The target is a recombinase from Xanthomonadaceae, with this sequence: MWSKAPPPTKEEATRIELAKTGPCMACLALLELQLLEAELVVYGCDYNHAKSGNVRRGHMCGYALCKWHHMRHPMEGNTFATMRQIYGPSLMDGSRTFHETYGSDDELIANQTYINELRAAA

The starting design is an 80-residue minibinder: SKEAEKVKKEIWRIVQTIKDSRRAIVVLLVLANIEPTDEEMKERFRALIEEQREVFREDVERDGDVKKAFELSLKLVSLQ

Structure prediction before any mutation:
């Protein structure tokens, strides 16, 4: 044991909670590219912490990914092939392909911040 | 309400027809999935929608679907 991240501050915990109850950043990237129907955007996500090397960059440096995009878990009733066809590559299919498809960690982090600010203002 | 759900689904349909305003698509989808819980939140949410409509003013002027989607977002708040 290990690098054990300190517990999140209130601000960090709020970001994580909003991210986990909100839309997947990869799904939104597909929507922006007109490659995913709006109805199919997944709400309810894991919080993916961006890393520099093998070290997390901190609790503010993360973004929401649905279970497919984060862990390559197919939705009920789908195969891995149909999930890939509809939702594109998962992070588990390789980080280079993932970031080429959906954007860099910095871009996804910025998008998460933007969406959180929008949702919090409501 | 049945009316609110119809409006939400119409927003979903319209955002899929928007071609040149990709960020507006995302914003409109996110706004459509926020459900205000009280009158204070409704007031803030309506103000937010108006603010976002101004941010996307050029898209609204250029694309009738963007314009309609923002109008439906305001209607949705009133129905909730």
């Amino acid at each position: 044991m290990w690098s054990k991240a300190p517990p999140p501050t209130k601000e960090e915990a709020t970001r994580i909670e909003l991210a986990k109850t909100g839309p997947c950043m990869a799904c939104l990237a597909l929507l922006e590219l007109q490659l995913l129907e709006a109805e199919l955007v997944v709400y309810g996500c894991d919080y993916n912490h961006a890393k520099s090397g093998n070290v997390r960059r901190g609790h503010m440096c993360g973004y929401a990914l649905c279970k497919w995009h984060h862990m390559r878990h197919p939705m009920e009733g789908n195969t891995f092939a149909t999930m890939r066809q509809i939702y594109g590559p998962s992070l588990m299919d390789g980080s280079r392909t993932f970031h080429e498809t959906y954007g860099s960690d910095d871009e996804l982090i910025a998008n998460q911040t933007y969406i959180n600010e929008l949702r919090a203002a409501a | 309400s049945k009316e609110a759900e119809k409006v939400k689904k119409e927003i979903w349909r319209i955002v899929q027809t928007i071609k040149d305003s990709r960020r507006a698509i995302v914003v409109l989808l996110v706004l459509a999935n926020i459900e205000p819980t009280d009158e204070e939140m409704k007031e803030r949410f309506r103000a937010l929608i108006e603010e976002q409509r101004e941010v996307f003013r050029e898209d609204v002027e250029r694309d009738g679907d963007v314009k309609k989607a923002f109008e439906l977002s305001l209607k949705l708040v009133s129905l909730q």

All structures and binding outcomes here are computed, not measured.

The binder's second helix lies across the site. Its Ile25, Val26 and Leu29 meet a patch formed by target Leu28, Leu31, Glu32, Ala38 and Val41, while its Val27, Val30 and Leu31 rest against the target helix running through Tyr114 and Leu118. Binder Arg23 forms a salt bridge with target Glu32. On one flank, the first helix reaches target Glu37, Ala38 and Glu39; on the other, the third helix covers the target's C-terminal end. Below, target residues are always labelled as such, and all others belong to the binder.

Problem: What verdict would you give p.Arg22Tyr + p.Leu29Tyr for binding the target?

Solution: Unfavourable; predicted binding falls far below that of the start. Originally Arg22 lies against target Glu32, and Leu29 against target Leu31, Ala38 and Val41. With both tyrosines, the binder cannot be placed reliably. A bulky ring may crowd the interface, but neither mutation can be blamed alone.

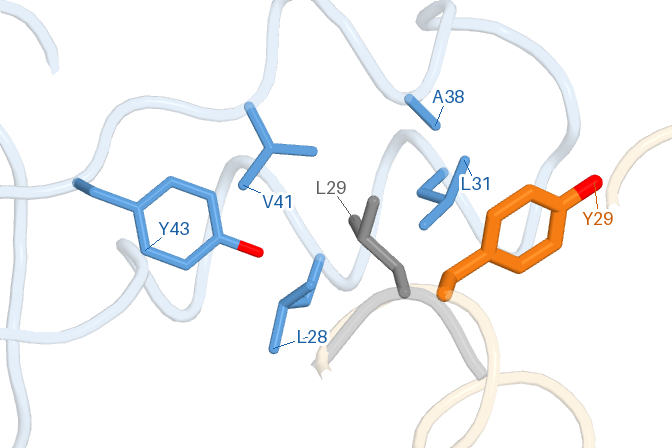
Binder p.Leu29Tyr, with the old side chain gray, the new one orange, and target Leu28, Leu31, Ala38, Val41 and Tyr43 blue. Dashes in these pictures mark polar contacts in a single prediction; the text follows the consensus of the predictions, so the two can differ.

Problem: How does p.Gln16Asn alter the way the binder recognises the target?

Solution: Predicted recognition improves greatly. Gln16 simply rests against target Glu37. Asn16 keeps that contact and adds hydrogen bonds to target Glu39 and the backbone of target Ala38. One carbon shorter, it seems to hold its amide at a better distance from these partners. This candidate becomes the current lead.

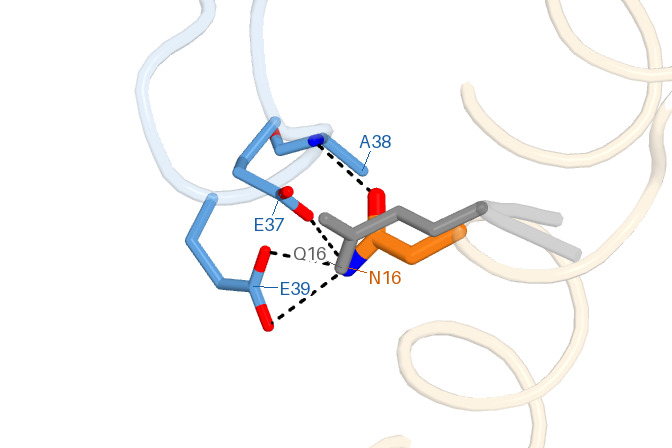
Binder p.Gln16Asn beside target Glu37, Ala38 and Glu39.

Problem: What consequence does p.Asn16Ser have for binding?

Solution: Binding is predicted to become weaker. Serine keeps the hydrogen bond to the backbone of target Ala38 but loses asparagine's contacts with target Glu37 and Glu39. Its small hydroxyl probably cannot span the same partners as an amide. Asn16 stays.

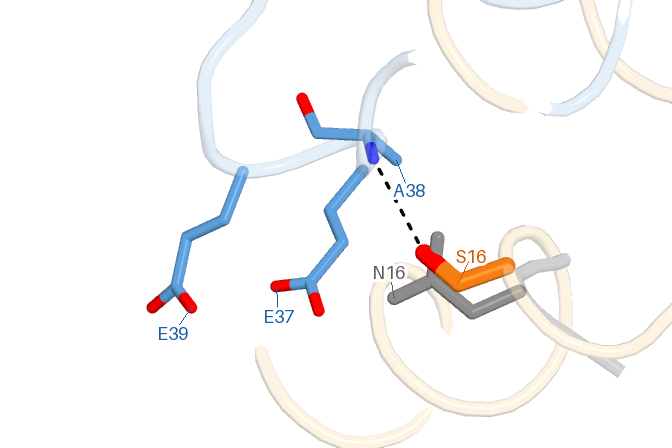
Binder p.Asn16Ser beside target Glu37, Ala38 and Glu39.

Problem: Does p.Arg22Asp cost us anything in binding to the target?

Solution: Yes, a great deal of predicted binding is lost. Arg22 leans on target Glu32, whereas Asp22 finds no lasting partner, and new contacts from Val15 and Asn16 to target Ala38 do not compensate. Aspartate's short reach, negative charge or poor fit in helices could each contribute.

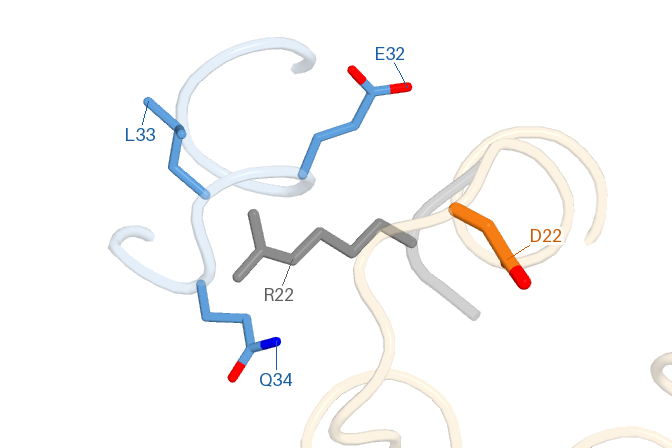
Binder p.Arg22Asp with target Glu32, Leu33 and Gln34.

Problem: What verdict would you give p.Ile34Val?

Solution: Unfavourable; computed binding goes down. In the loop after the second helix, valine touches target Arg119 and Ala122 as isoleucine does, but Leu48 loses its contact with target Ala122. Removing a methyl group may loosen the packing around the target's C-terminus.

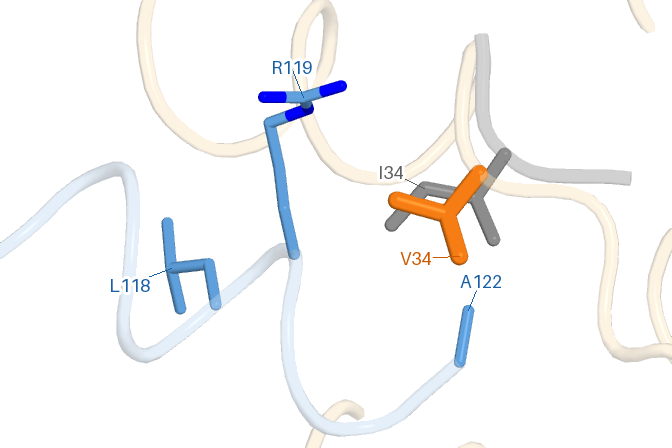
Binder p.Ile34Val with target Leu118, Arg119 and Ala122.

Problem: How does p.Phe45Leu alter recognition of the target?

Solution: Modelled recognition improves greatly. The contacts do not explain why, since either side chain in this third-helix position only grazes target Ala122. Leucine might sit better among the binder's own helices. The current lead now carries p.Gln16Asn + p.Phe45Leu.

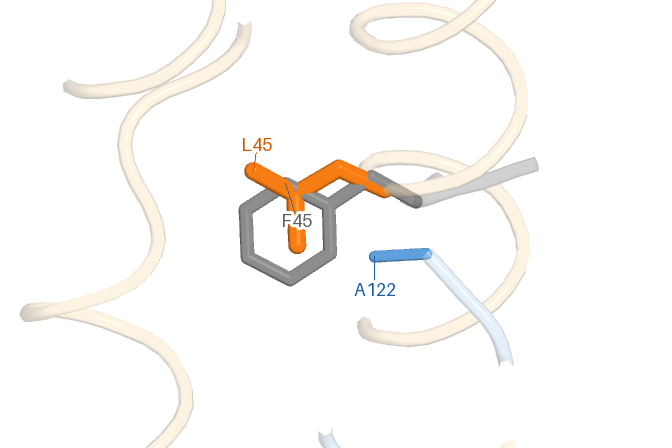
Binder p.Phe45Leu with target Ala122.

Problem: What consequence does p.Arg22Glu have for binding?

Solution: Essentially none; predicted binding is about the same. Glutamate lies against target Glu32 as arginine does, despite the reversed charge. Aspartate's penalty therefore seems to reflect its shortness or weak helix preference more than its charge. The current lead keeps Arg22.

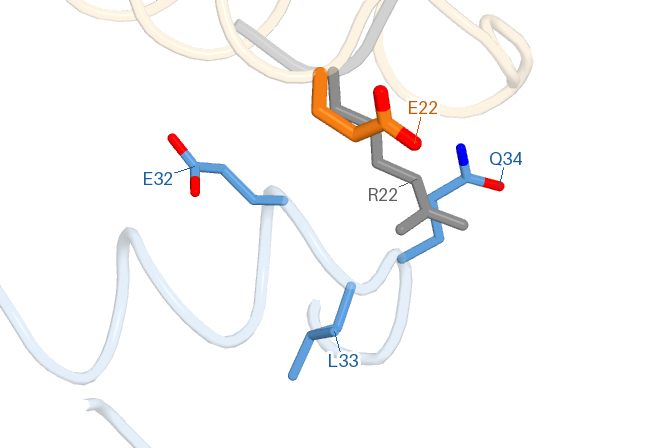
Binder p.Arg22Glu with target Glu32, Leu33 and Gln34.

Problem: Does p.Arg23Val + p.Val27Phe cost us anything in binding?

Solution: Yes, the predicted loss is large. In the current lead, Arg23 pairs with the charge of target Glu32, hydrogen-bonds to target Asn111 and rests on target Tyr114, while Val27 meets target Tyr114 and Leu118. The candidate has no dependable bound arrangement. Valine cannot make those polar links and phenylalanine may be too large, but this pair does not separate the effects.

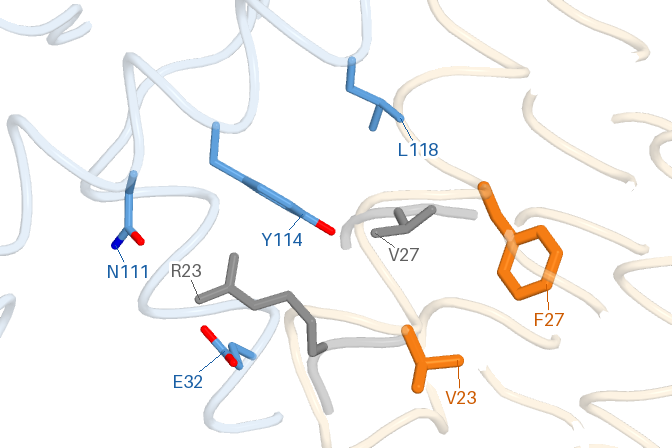
Binder p.Arg23Val + p.Val27Phe, overlaid on the current lead's pose, with target Glu32, Asn111, Tyr114 and Leu118.

Problem: What verdict would you give p.Arg23Val alone?

Solution: Unfavourable; expected binding goes down. The salt bridge to target Glu32 and the hydrogen bond to target Asn111 disappear, leaving a faint touch on target Tyr114. The loss is smaller than with the pair, which suggests that Phe27 adds harm, at least alongside Val23.

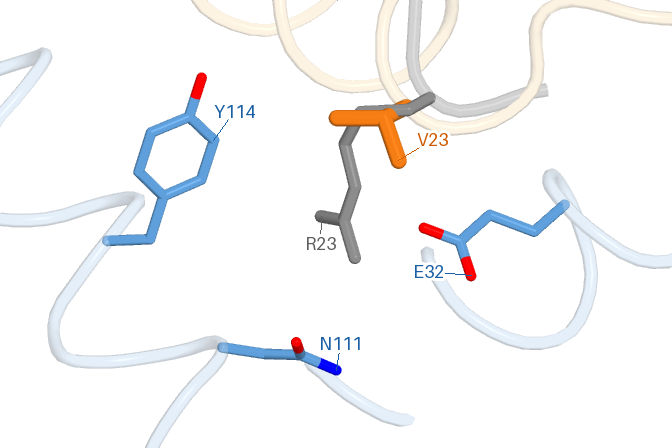
Binder p.Arg23Val with target Glu32, Asn111 and Tyr114.

Problem: How does p.Leu29Glu alter the way the binder recognises the target?

Solution: Predicted recognition worsens sharply. Leu29 nestles against target Leu31 and Val41, and with glutamate no convincing complex emerges. The likely reason is the cost of stripping water from a charged group and pressing it onto a nonpolar patch.

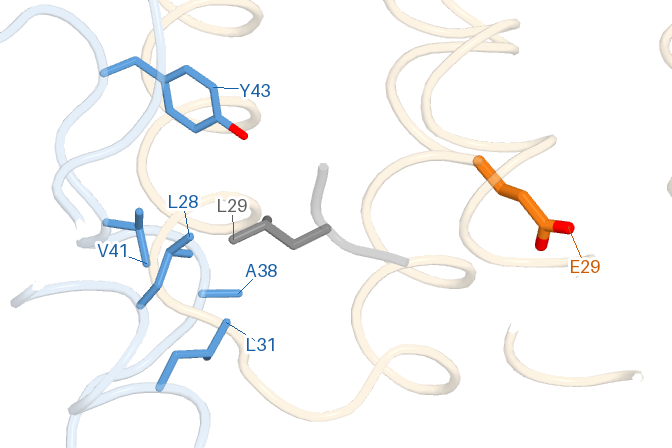
Binder p.Leu29Glu, overlaid on the current lead's pose, with target Leu28, Leu31, Ala38, Val41 and Tyr43.

Problem: What consequence does p.Lys19Thr + p.Val30Phe have for binding?

Solution: Computed binding becomes much weaker. Loop residue Lys19 has a backbone hydrogen bond with target Gln34, which Thr19 merely brushes. Phe30 keeps valine's contacts with target Ile115, Leu118 and Arg119 and also reaches target Pro23, and Gln52 gains a hydrogen bond to target Tyr114. However, Arg23 loses its salt bridge, binder Leu31 leaves target Leu118, and Ile34 leaves target Arg119. The ring may wedge the surfaces apart, though either mutation could be responsible.

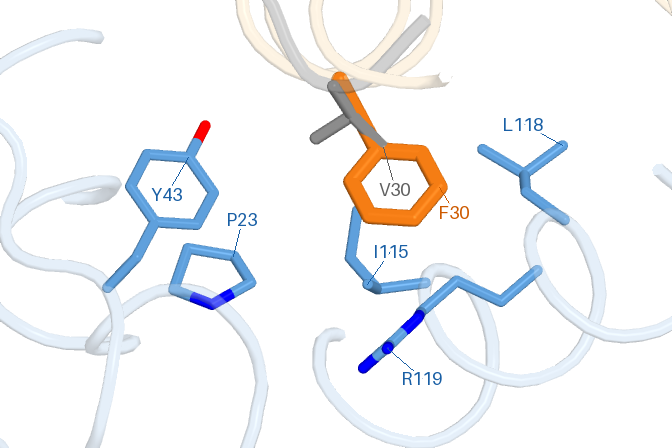
Binder p.Val30Phe with target Pro23, Tyr43, Ile115, Leu118 and Arg119.

Problem: Does p.Leu31Ile + p.Phe56Met cost us anything in binding?

Solution: Yes, predicted binding drops. Binder Leu31 touches target Leu118, but isoleucine holds no steady contact. Position 56, in the third helix, only skims target Tyr114 either way. Arg23 also loses its links to target Glu32 and Asn111, and Val26 parts from target Leu28. The second helix may shift, through either mutation or both.

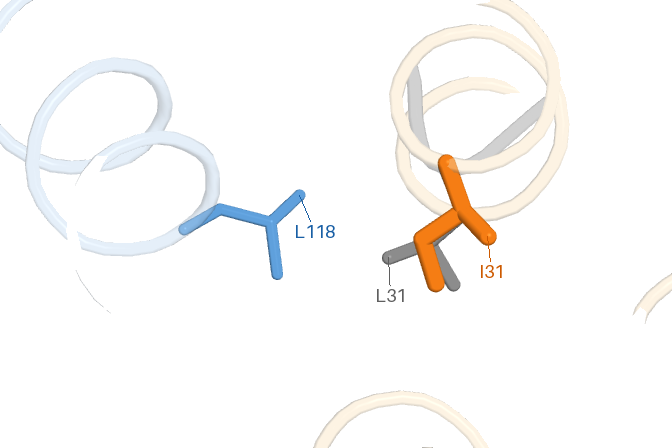
Binder p.Leu31Ile with target Leu118.

Problem: What verdict would you give p.Arg22Lys + p.Met41Ser?

Solution: Neutral; modelled binding is roughly flat. Lysine takes over arginine's contact with target Glu32, consistent with a long, flexible side chain being enough here. In the third helix, Ser41 gives up methionine's glancing contact with target Ala122. Neither mutation is carried forward.

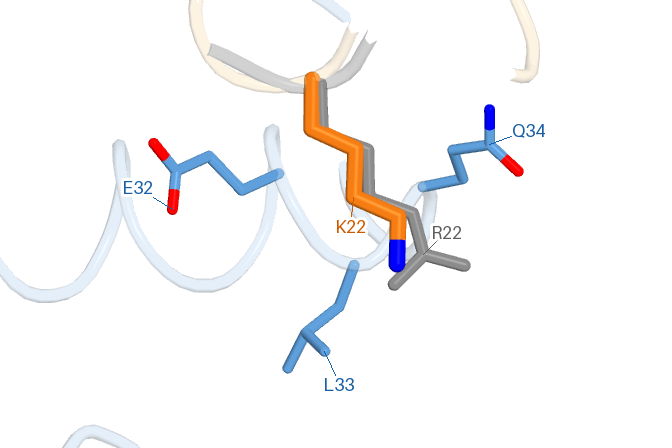
Binder p.Arg22Lys with target Glu32, Leu33 and Gln34.

Problem: How does p.Met41Ser alone alter recognition?

Solution: Predicted recognition is essentially unchanged. The marginal contact with target Ala122 again disappears, so it seems dispensable. The previous pair is thus unlikely to hide a gain cancelled by a loss. Met41 stays.

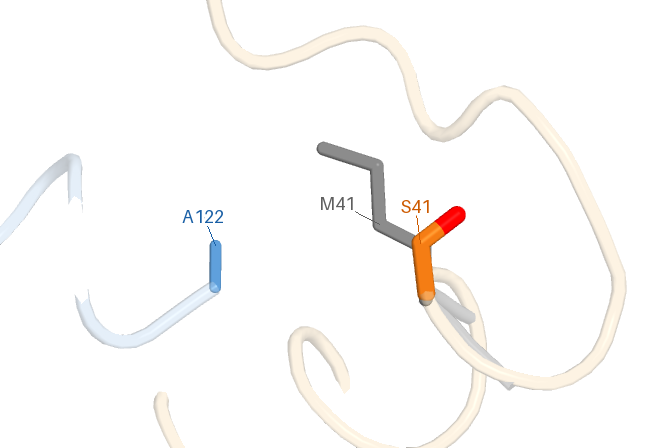
Binder p.Met41Ser with target Ala122.

Problem: What consequence does p.Gln52Met have for binding?

Solution: Little or none; expected binding holds. Both side chains reach from the third helix to target Leu118, although Arg23 no longer rests on target Tyr114 in this candidate. Similar length may matter more than polarity at position 52. The current lead keeps Gln52.

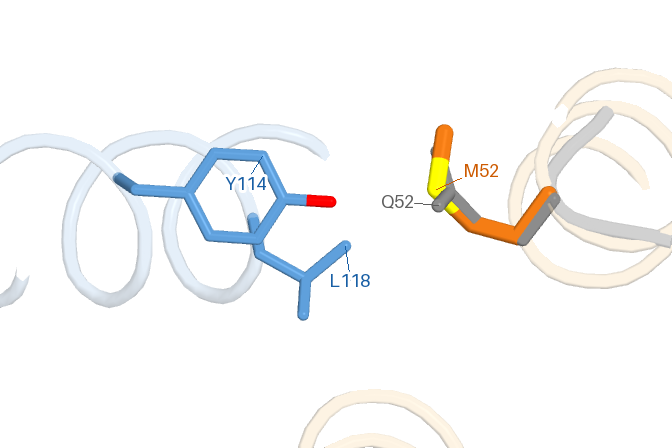
Binder p.Gln52Met with target Tyr114 and Leu118.

Problem: Does p.Val26Glu + p.Leu29Phe cost us anything in binding?

Solution: Yes, computed binding falls steeply. Val26 normally sits against target Leu28 and Glu32, and Leu29 against target Leu31 and Val41, but this candidate finds no trustworthy placement. Glutamate probably suits neither a greasy nor an acidic neighbour, and phenylalanine may overfill leucine's space. Their separate shares are unknown.

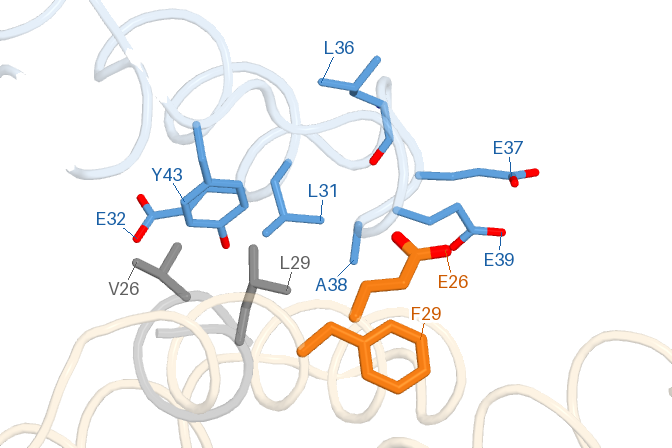
Binder p.Val26Glu + p.Leu29Phe with target residues including Leu31, Glu32, Ala38 and Tyr43.

Problem: What verdict would you give p.Trp12Leu + p.Ile25Lys?

Solution: Favourable; predicted binding goes up. In the first helix, Leu12 keeps tryptophan's contacts with target Ala38 and Glu39. In the second, Lys25 replaces isoleucine against target Leu31, presumably using its hydrocarbon stem. Lys19 also gains packing against target Gln34. These similar contacts do not clearly explain the gain, and neither mutation can take sole credit. Both join the current lead.

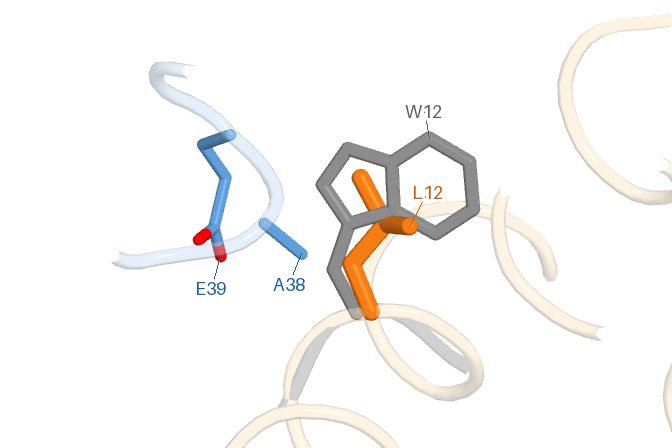
Binder p.Trp12Leu with target Ala38 and Glu39.

The best design of the series carries p.Trp12Leu + p.Gln16Asn + p.Ile25Lys + p.Phe45Leu. Its interface is modelled with confidence, and it is predicted to bind far better than the start.

Its sequence is: SKEAEKVKKEILRIVNTIKDSRRAKVVLLVLANIEPTDEEMKERLRALIEEQREVFREDVERDGDVKKAFELSLKLVSLQ

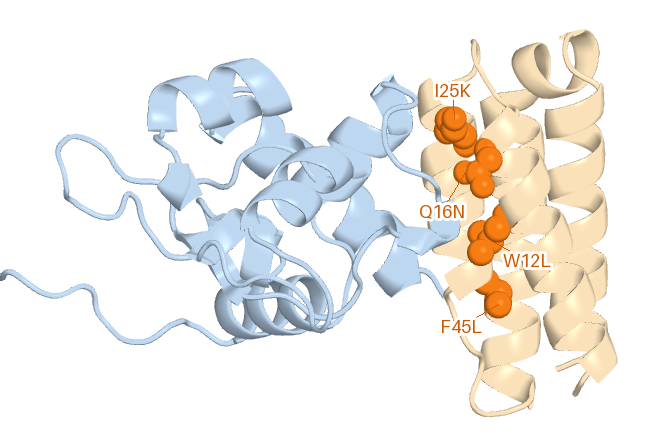
The whole final complex, with the target pale blue, the binder pale orange, and side chains that differ from the start as orange spheres.

For this target, the predictions favour a central helix with modestly sized aliphatic side chains: Val26 and Leu29 against the patch around target Leu28, Leu31 and Val41, and Val27 and Val30 against target Tyr114, Ile115 and Leu118. Every candidate that puts an aromatic ring or an acid at these positions fares much worse, although only p.Leu29Glu is tested alone.

Around that core, they favour Asn16 for its hydrogen bonds to target Ala38 and Glu39, and Arg23 for its reach to target Asn111 and Tyr114, even though its salt bridge is absent from the final model. Near the target's C-terminus, isoleucine is preferred to valine at 34, and leucine to phenylalanine at 45. Leu12 and Lys25 are favoured as a pair. Position 41 tolerates serine, 52 tolerates methionine, and 22 accepts a long, flexible side chain of either charge. The changes to avoid, on these predictions, are added bulk or charge in the nonpolar core and the short replacements Ser16, Asp22 and Val23 around it.